Side-chain swaps in a nanobody against an acylphosphatase-like domain

The target is a bacterial acylphosphatase-like domain-containing protein.

Target sequence: MTKTKNRKLQMNILGKHEKIWTQLFLRTKINTFGLSLHGVEHYSSDHSELVVSGESRNLWKFIKSLKSPMFFVKLDKIVFTFLD

Starting nanobody, numbered sequentially along the chain: EVQLVESGGGVVQPGGSLRLSCAASGFSLSDYYMSWVRQAPGKGPEWVSSIDEDDFYLLYADSVKGRFTISRDNSKNTLYLQMNSLRPEDTALYYCARDKDRFFLDGDDYYFDHSSQGTLVTVSS

Folding the sequences together gives this model.
Amino acid sequence: MTKTKNRKLQMNILGKHEKIWTQLFLRTKINTFGLSLHGVEHYSSDHSELVVSGESRNLWKFIKSLKSPMFFVKLDKIVFTFLD
Amino acid sequence: EVQLVESGGGVVQPGGSLRLSCAASGFSLSDYYMSWVRQAPGKGPEWVSSIDEDDFYLLYADSVKGRFTISRDNSKNTLYLQMNSLRPEDTALYYCARDKDRFFLDGDDYYFDHSSQGTLVTVSS
């Protein structure tokens, strides 16, 4: 039947979050979902950019998890572009 | 009855802009993921952009990023696609589509349960 694809995304995360959340918490979460992190930039307390890849279903689970309320973080939007 | 009615297509020169609208009836846009899809003459459908039910996730195809903006107005139950810096390769029939469960990202099992008929966008000199 249908198979999941490996995808690569550029993600722009907008909303209040600290650098340590971007540099530490997101890395751990990405690893937990079995994904690969290719780069991360923390531009400000309101904007980070990631490049992440992996199986499409696991990417989507990771992305959905970011919408849930999180301690010390108040995200507004996530803008994605597929690189592959 | 669920209906999606789009408008805003037309002929425009390269570098120009158009704003497409997709008015929904029979359901609330705030309950669904919505997408824009385009189909160039003689080609298959190409996903363009998607937005989730509360404007938290915004997705764009690489070919349109930085030029197109998806949005919606819940008070008018209308989805929009602002298209800037248009190129001849953007020439296509554009239609909006509704997806109940997830974005068109997964592709293989993915389908829209309702779509509009389409509005033609022609970009030429």
């Amino acid at each position: 039947m249908t198979k999941t694809k490996n995808r690569k995304l550029q993600m722009n995360i907008l909303g209040k979050h600290e650098k340590i959340w971007t540099q530490l918490f997101l890395r751990t979460k990405i690893n937990t979902f079995g994904l690969s992190l290719h780069g991360v930039e923390h531009y400000s307390s309101d904007h980070s950019e990631l490049v992440v890849s992996g199986e499409s279903r696991n990417l989507w689970k990771f992305i959905k998890s970011l919408k849930s309320p999180m301690f010390f973080v108040k995200l507004d939007k996530i803008v994605f572009t597929f690189l592959d | 009855e669920v209906q999606l009615v789009e408008s805003g297509g037309g002929v425009v020169q390269p570098g120009g802009s158009l704003r497409l609208s997709c008015a929904a009836s029979g359901f609330s846009l705030s309950d669904y993921y919505m997408s824009w899809v385009r189909q160039a003459p003689g080609k298959g459908p190409e996903w363009v952009s998607s937005i989730d039910e509360d404007d938290f996730y915004l997705l764009y195809a690489d070919s349109v990023k930085g030029r197109f903006t998806i949005s919606r107005d819940n008070s008018k139950n209308t989805l929009y696609l602002q298209m800037n810096s248009l190129r001849p390769e953007d020439t296509a029939l554009y239609y909006c589509a509704r997806d109940k469960d997830r974005f068109f990202l997964d592709g293989d099992d993915y389908y829209f349960d309702h779509s509009s008929q389409g509005t033609l966008v022609t970009v030429s000199s």

The structures and binding effects here are all model predictions, and experiments might show something different.

1. The first variant carries E53D, L58Q and D106N, and it ranks lower than the starting design. Binder Asp53 keeps the salt bridge to target Lys67, Gln58 keeps the backbone pairing with target Ile78 and Phe80, and Asn106 still hydrogen-bonds to target Ser56, now through backbone. Binder Phe103 does lose its contact with target Trp60, but the swapped positions themselves offer no clear explanation. The starting design stays.

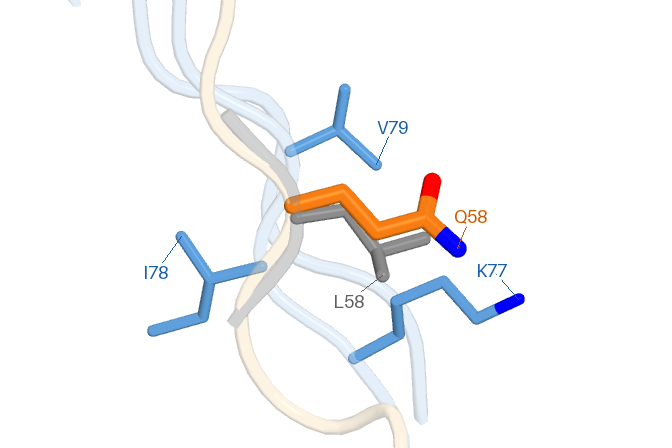
L58Q beside target Lys77, Ile78 and Val79, with the old side chain in gray, the new one in orange and the target's residues in blue. These views use one predicted model apiece and draw its polar contacts as dashes; some don't hold up in repeat predictions, and the text doesn't count them.

2. With D54S, D55L and D108L, predicted binding is far weaker. The variant cannot be placed reliably on the target, so we have only the old contacts to go on. Binder Asp54 forms a salt bridge with target Lys67 in the starting design, while Asp55 grazes target Asp76 and Lys77, and Asp108 grazes target Lys5. Stripping carboxylates from a surface that faces lysines is a plausible cause, though no single swap can be blamed.

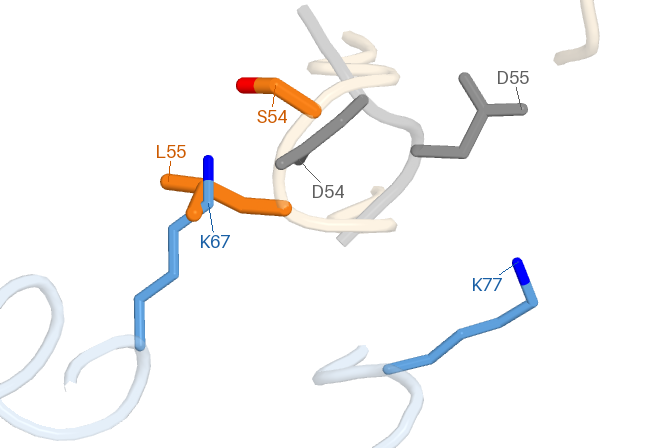
D55L and D54S near target Lys67 and Lys77, with the variant laid onto the earlier design's pose.

3. Y33W, F103G and F104D together are predicted to boost binding. Binder Tyr33 only brushes target Trp60, whereas the larger Trp33 rests against it. Gly103 trades a ring contact with that tryptophan for a backbone hydrogen bond, and Asp104 sits at the fringe of target Arg57 and Trp60, replacing a phenylalanine with no lasting partner. The gain probably reflects a better fit around target Trp60, with the credit shared. This variant becomes the best design so far.

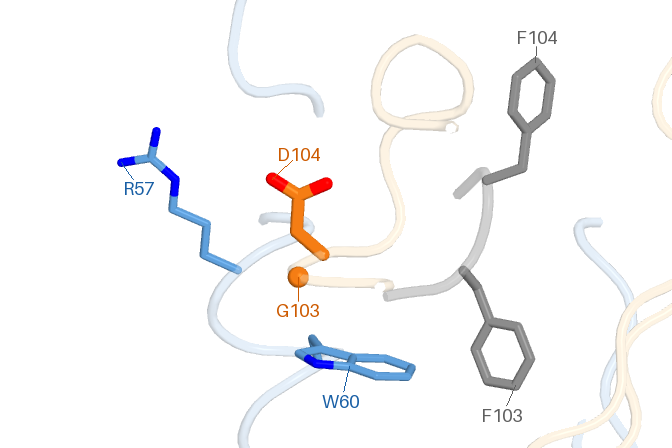
F104D and F103G near target Arg57 and Trp60, with the old binder laid onto the new pose.

4. Adding Y57I and L105S makes computed binding go up again. Binder Tyr57 reaches target Ile63, Lys67, Ile78 and Phe80 and hydrogen-bonds to the Ile63 backbone; the smaller Ile57 keeps only the hydrophobic contacts with Ile63 and Phe80. Ser105 gives up the leucine's contacts with target Trp60 and Phe82. In return, binder Leu59 now meets target Phe82, and binder Tyr60 extends its backbone pairing to that residue. Less bulk may let the binder's strand lie further along the target's. Both swaps are carried forward into the best design so far.

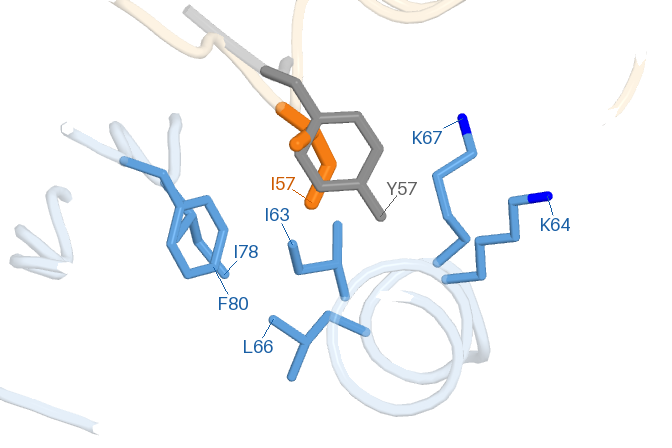
Y57I among target Ile63, Lys67, Ile78 and Phe80.

5. The variant with D54E, F56P and D109E ranks far lower. Glu54 has the same charge as aspartate but loses the salt bridge to target Lys67, so reach and geometry seem to matter. Binder Phe56 lies across target Leu75 through Ile78; proline keeps the backbone bond to Ile78 but leaves that surface and touches target Phe72. A new salt bridge from binder Glu109 to target Arg7 evidently does not make up the difference.

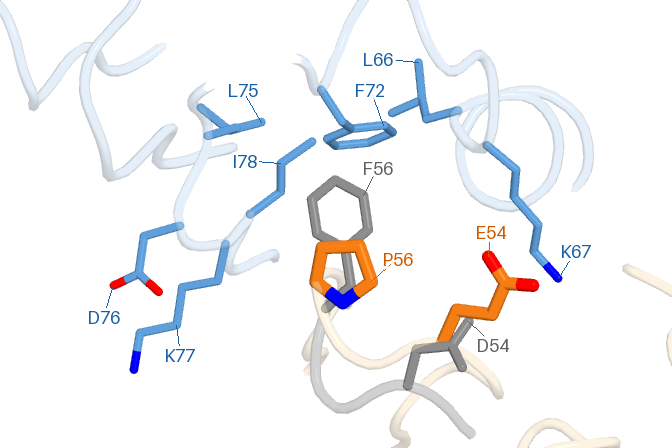
F56P and D54E with target Lys67, Phe72 and Leu75 through Ile78.

6. L29I, I57Y and D104P give what is expected to be a weaker binder. Position 29 stays out of the interface, Tyr57 recovers its broad contacts, and Pro104 meets target Trp60 and gains a backbone hydrogen bond to target Lys64. However, the backbone bonds from binder Tyr60 to target Phe82 and from binder Asp55 to target Lys77 disappear. Local gains may be costing the binder its hold at either end of the paired strand.

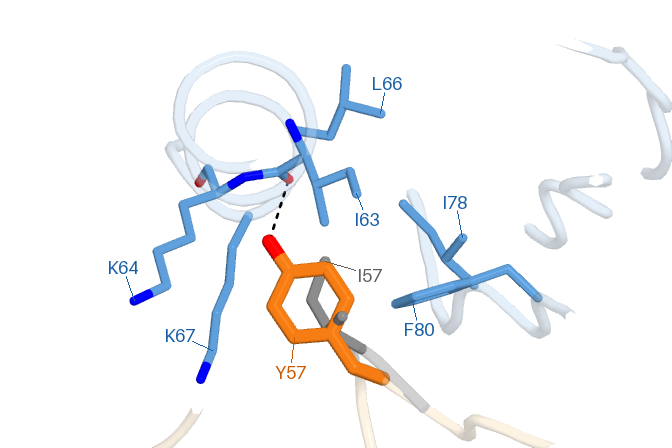
I57Y with target Ile63, Lys64, Lys67, Ile78 and Phe80.

7. With F56I, D104P and G107P, computed binding goes down. Ile56 preserves the backbone bond to target Ile78 but loses the ring's contacts along target Leu75 through Ile78. Both prolines settle against target Trp60, and binder Asp55 gains a salt bridge to target Lys77. Since those are all additions, the missing ring is the likeliest cause, although the prolines could also strain their loop.

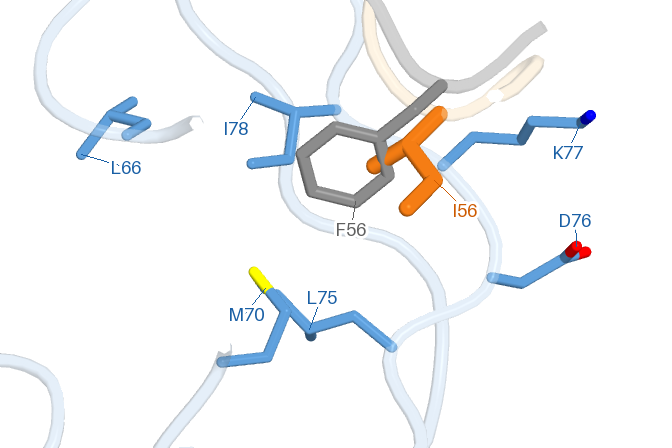
F56I beside target Leu66, Met70 and Leu75 through Ile78.

8. Pairing I57Y with D101E is predicted to diminish binding. Neither residue at binder position 101 holds a contact with the target, which points toward the tyrosine. It again touches more of the target than isoleucine does, but binder Asp55 loses its backbone bond to target Lys77, and binder Asp62 comes near the like-charged target Asp84. The pairing with target Phe82 survives here, so that bond alone cannot explain the apparent preference for isoleucine.

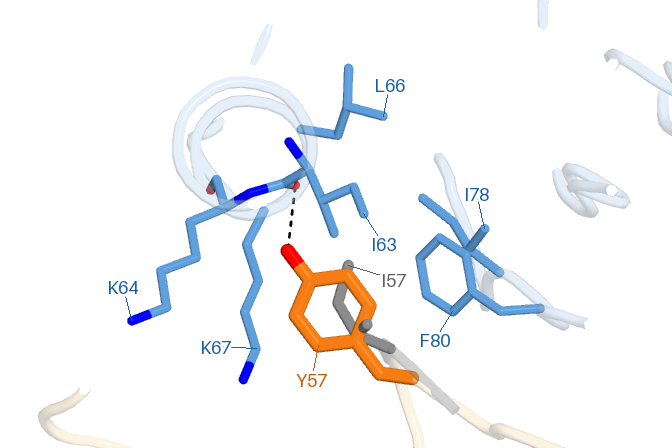
I57Y between target Ile63 and Lys67 on the helix and Ile78 and Phe80 on the strand.

9. The combination of I57Y, D104F and G107P ranks lower. Tyr57 makes its familiar contacts, Phe104 leans on target Lys64, and Pro107 reaches target Phe82, while binder Glu53 loses its salt bridge to target Lys67. Restoring tyrosine has now accompanied a drop in three different settings. That suggests a compact side chain fits better here, even though the contacts lost differ among the variants.

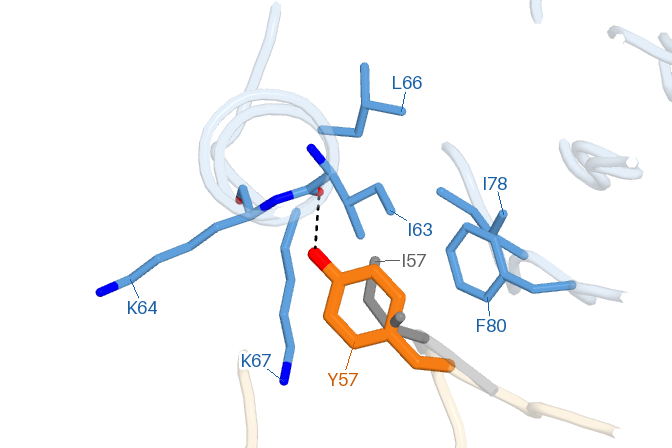
I57Y and the surrounding target residues, including Ile63, Leu66, Lys67 and Phe80.

10. D55S, R102G and G107P leave predicted binding about the same. Ser55 loses the backbone bond to target Lys77, and Gly102 gives up the arginine's contact with target Trp60 and its backbone bond to target Lys64. Pro107 moves against Trp60, where glycine only skimmed target Lys3. Either the proline compensates or the lost contacts are worth little. The swaps are not kept.

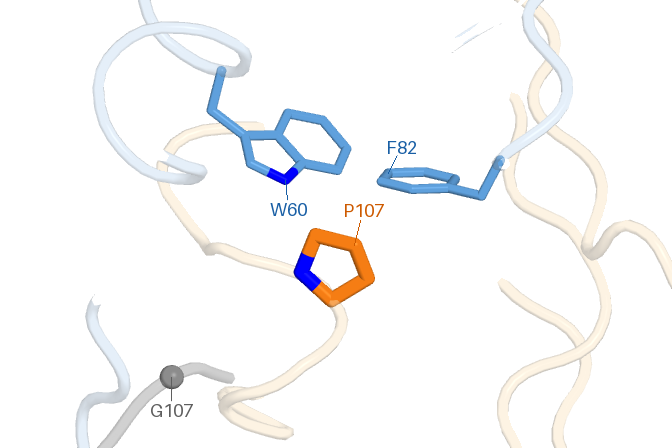
G107P near target Trp60 and Phe82, with the old binder laid onto the new pose.

11. With R102G, D104G and G107P, the ranking is essentially unchanged. The contacts of binder Arg102 go again, but Gly104 makes a backbone hydrogen bond to target Trp60, and Pro107 lies against target Trp60 and Phe82. Binder Asp106 and Asp108 also gain hydrogen bonds to target Ser56. This loop appears to have several comparable ways of covering the tryptophan, and the best design so far stands.

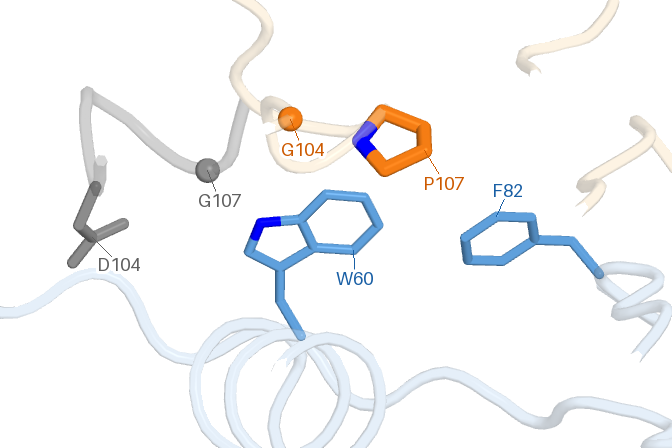
G107P and D104G beside target Trp60 and Phe82, with the old binder superimposed on the new pose.

12. For D52W, E53L and D55G, predicted binding is weaker. Binder Asp52, Glu53 and Asp54 normally surround the positive charge of target Lys67. Here the binder shifts on the target and all those salt bridges go, even that of the unchanged Asp54. Trp52 still lies against the lysine and hydrogen-bonds to its backbone, while Gly55 loses the bond to target Lys77. New contacts from binder Trp33 and Trp47 may soften the loss, but apparently cannot replace the charge pairing.

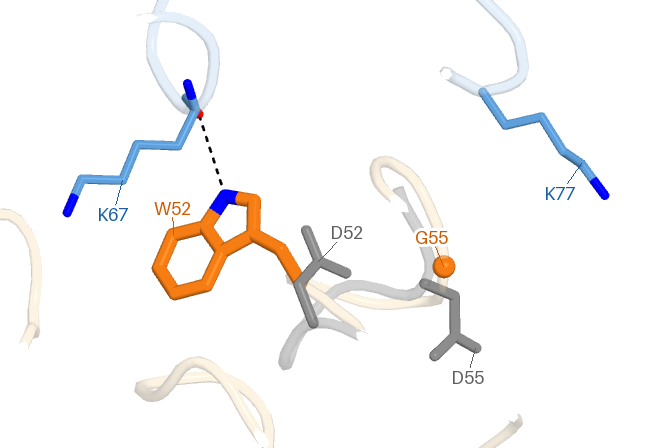
D52W and D55G with target Lys67 and Lys77.

13. A variant carrying D55L, L58I and L59F is expected to be a weaker binder. Ile58 keeps the strand pairing and adds a contact with target Val79. Phe59 retains the leucine's contacts with target Trp60, Phe80 and Phe82 and also reaches Ile63. Leu55 loses the backbone bond to target Lys77, but variant 10 loses it too with no net cost. The contacts do not explain this drop; crowding by the larger ring is one possibility.

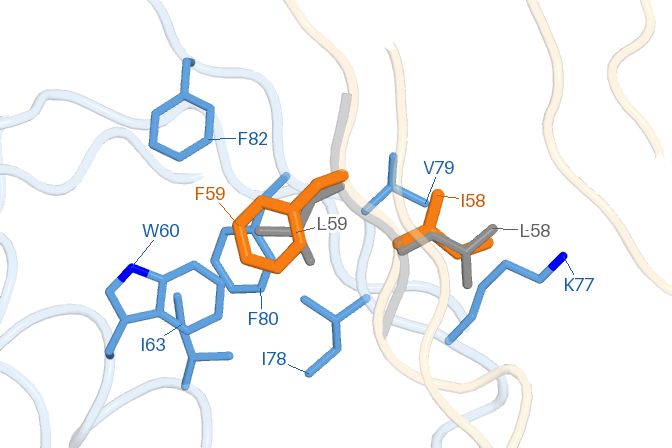
L59F and L58I with target Trp60, Ile63, Val79, Phe80 and Phe82.

14. After D52I and D101T, computed binding goes down sharply. Ile52 lets go of target Lys67 and only grazes target Ile63, while Thr101 hardly reaches target Lys64. Binder Asp54 also loses its salt bridge to Lys67, and Asp55 its backbone bond to target Lys77. Both replacements of Asp52 thus coincide with Asp54 disengaging, which suggests that Asp52 helps organize the acidic loop as well as supplying charge.

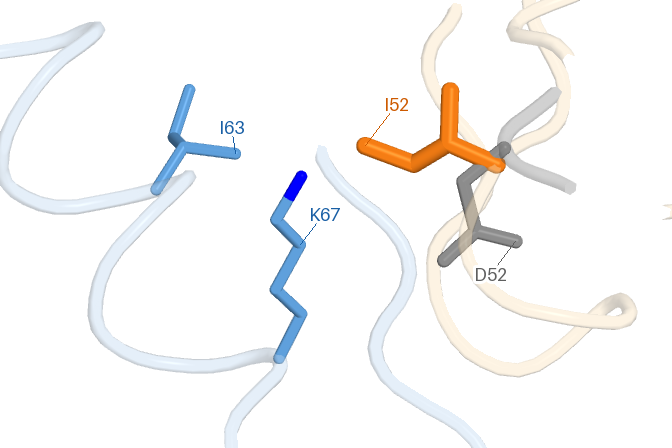
D52I beside target Ile63 and Lys67.

15. D55Y with F56G ranks far lower. Tyr55 makes only a glancing contact with target Lys77 in place of the backbone bond. Gly56 still pairs with the backbone of target Ile78, but has no side chain to cover Leu75 through Ile78. Proline, isoleucine and glycine all keep that hydrogen bond and all appear in lower-ranked variants, so the phenylalanine's broad, flat ring is probably what counts.

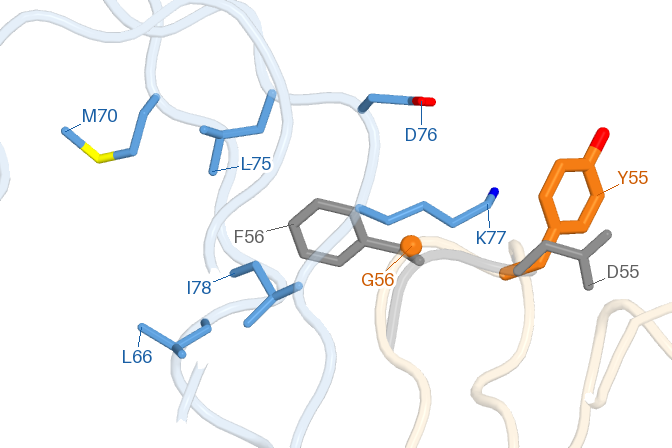
F56G and D55Y near target Leu66, Met70 and Leu75 through Ile78.

16. With R102G, D104Y and D109Y, computed binding holds roughly level. Tyr104 spreads over target Ser56, Arg57 and Trp60, perhaps making up for the lost contacts of binder Arg102, while Tyr109 finds no stable partner. Once more, rearranging this loop around target Trp60 brings no net gain, and the swaps are not carried forward.

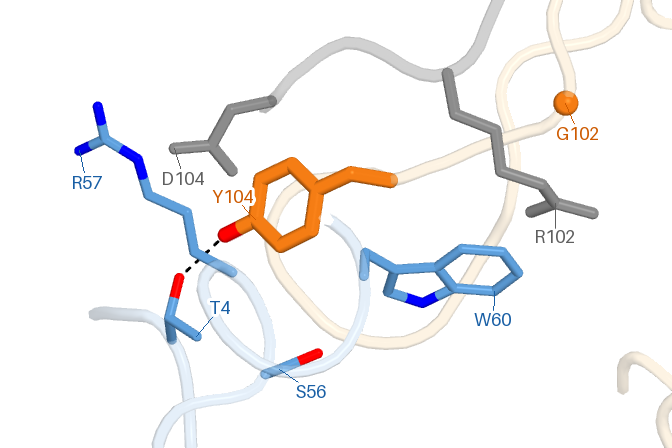
D104Y and R102G near target Ser56, Arg57 and Trp60, with the old binder laid onto the new pose.

17. F56Y, I57D and R102Y are predicted to diminish binding greatly. No dependable bound arrangement emerges, so the new contacts are unknown. Binder Ile57 sits against target Ile63 and Phe80, and burying a carboxylate between those hydrophobic side chains should be costly. That is the most natural reading, but the added hydroxyl at binder position 56 and the ring at 102 may contribute.

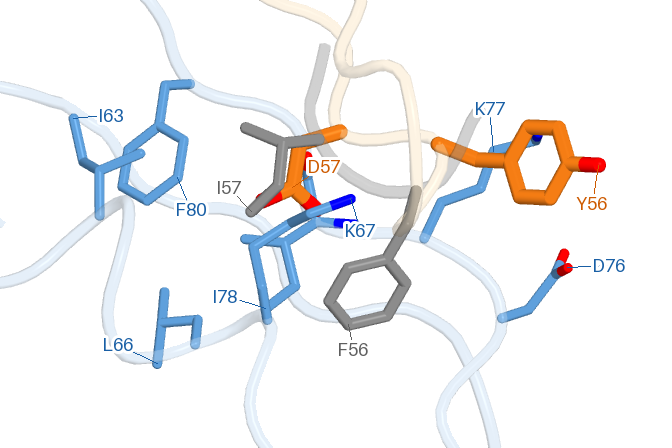
F56Y and I57D near target Ile63, Lys67, Ile78 and Phe80, with the variant laid onto the earlier design's pose.

The best design overall is variant 4, which carries Y33W, Y57I, F103G, F104D and L105S. It ranks far higher than the start, and its interface is predicted with confidence.

Final sequence: EVQLVESGGGVVQPGGSLRLSCAASGFSLSDYWMSWVRQAPGKGPEWVSSIDEDDFILLYADSVKGRFTISRDNSKNTLYLQMNSLRPEDTALYYCARDKDRGDSDGDDYYFDHSSQGTLVTVSS

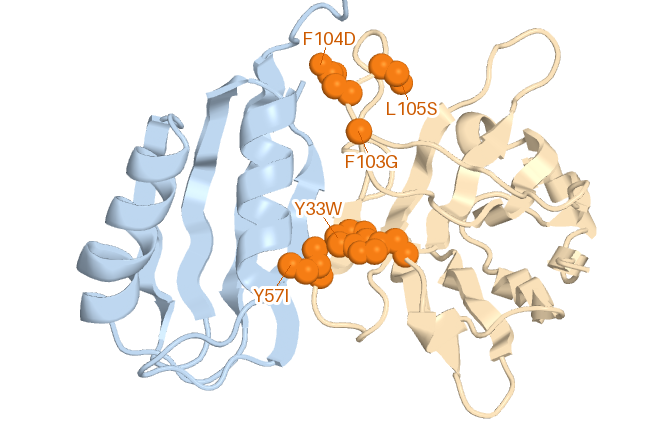
The final complex, with the target in pale blue, the binder in pale orange and the side chains that differ from the start as orange spheres.

The predictions favor a binder that pairs its backbone with the target's strand, using Phe56, Leu58 and Tyr60 against target Ile78, Phe80 and Phe82. Along that stretch they favor phenylalanine at binder position 56 to cover target Leu75 through Ile78, a compact hydrophobic residue such as isoleucine at 57 against target Ile63 and Phe80, and leucine at 59 among target Trp60, Phe80 and Phe82. Target Lys67 is best met by the binder's acidic cluster of Asp52, Glu53 and Asp54. Around target Trp60, binder Trp33, Gly103 and Asp104 are favored as a set, although positions 102, 104 and 107 accept other residues in some combinations.

Because the swaps come in groups, advice on any one position is an inference. With that caution, the predictions argue against removing the ring at binder position 56, placing tyrosine or a negative charge at 57, and neutralizing or reshaping the acids at 52 to 54. Extra contacts elsewhere do not make up for those changes in predicted binding.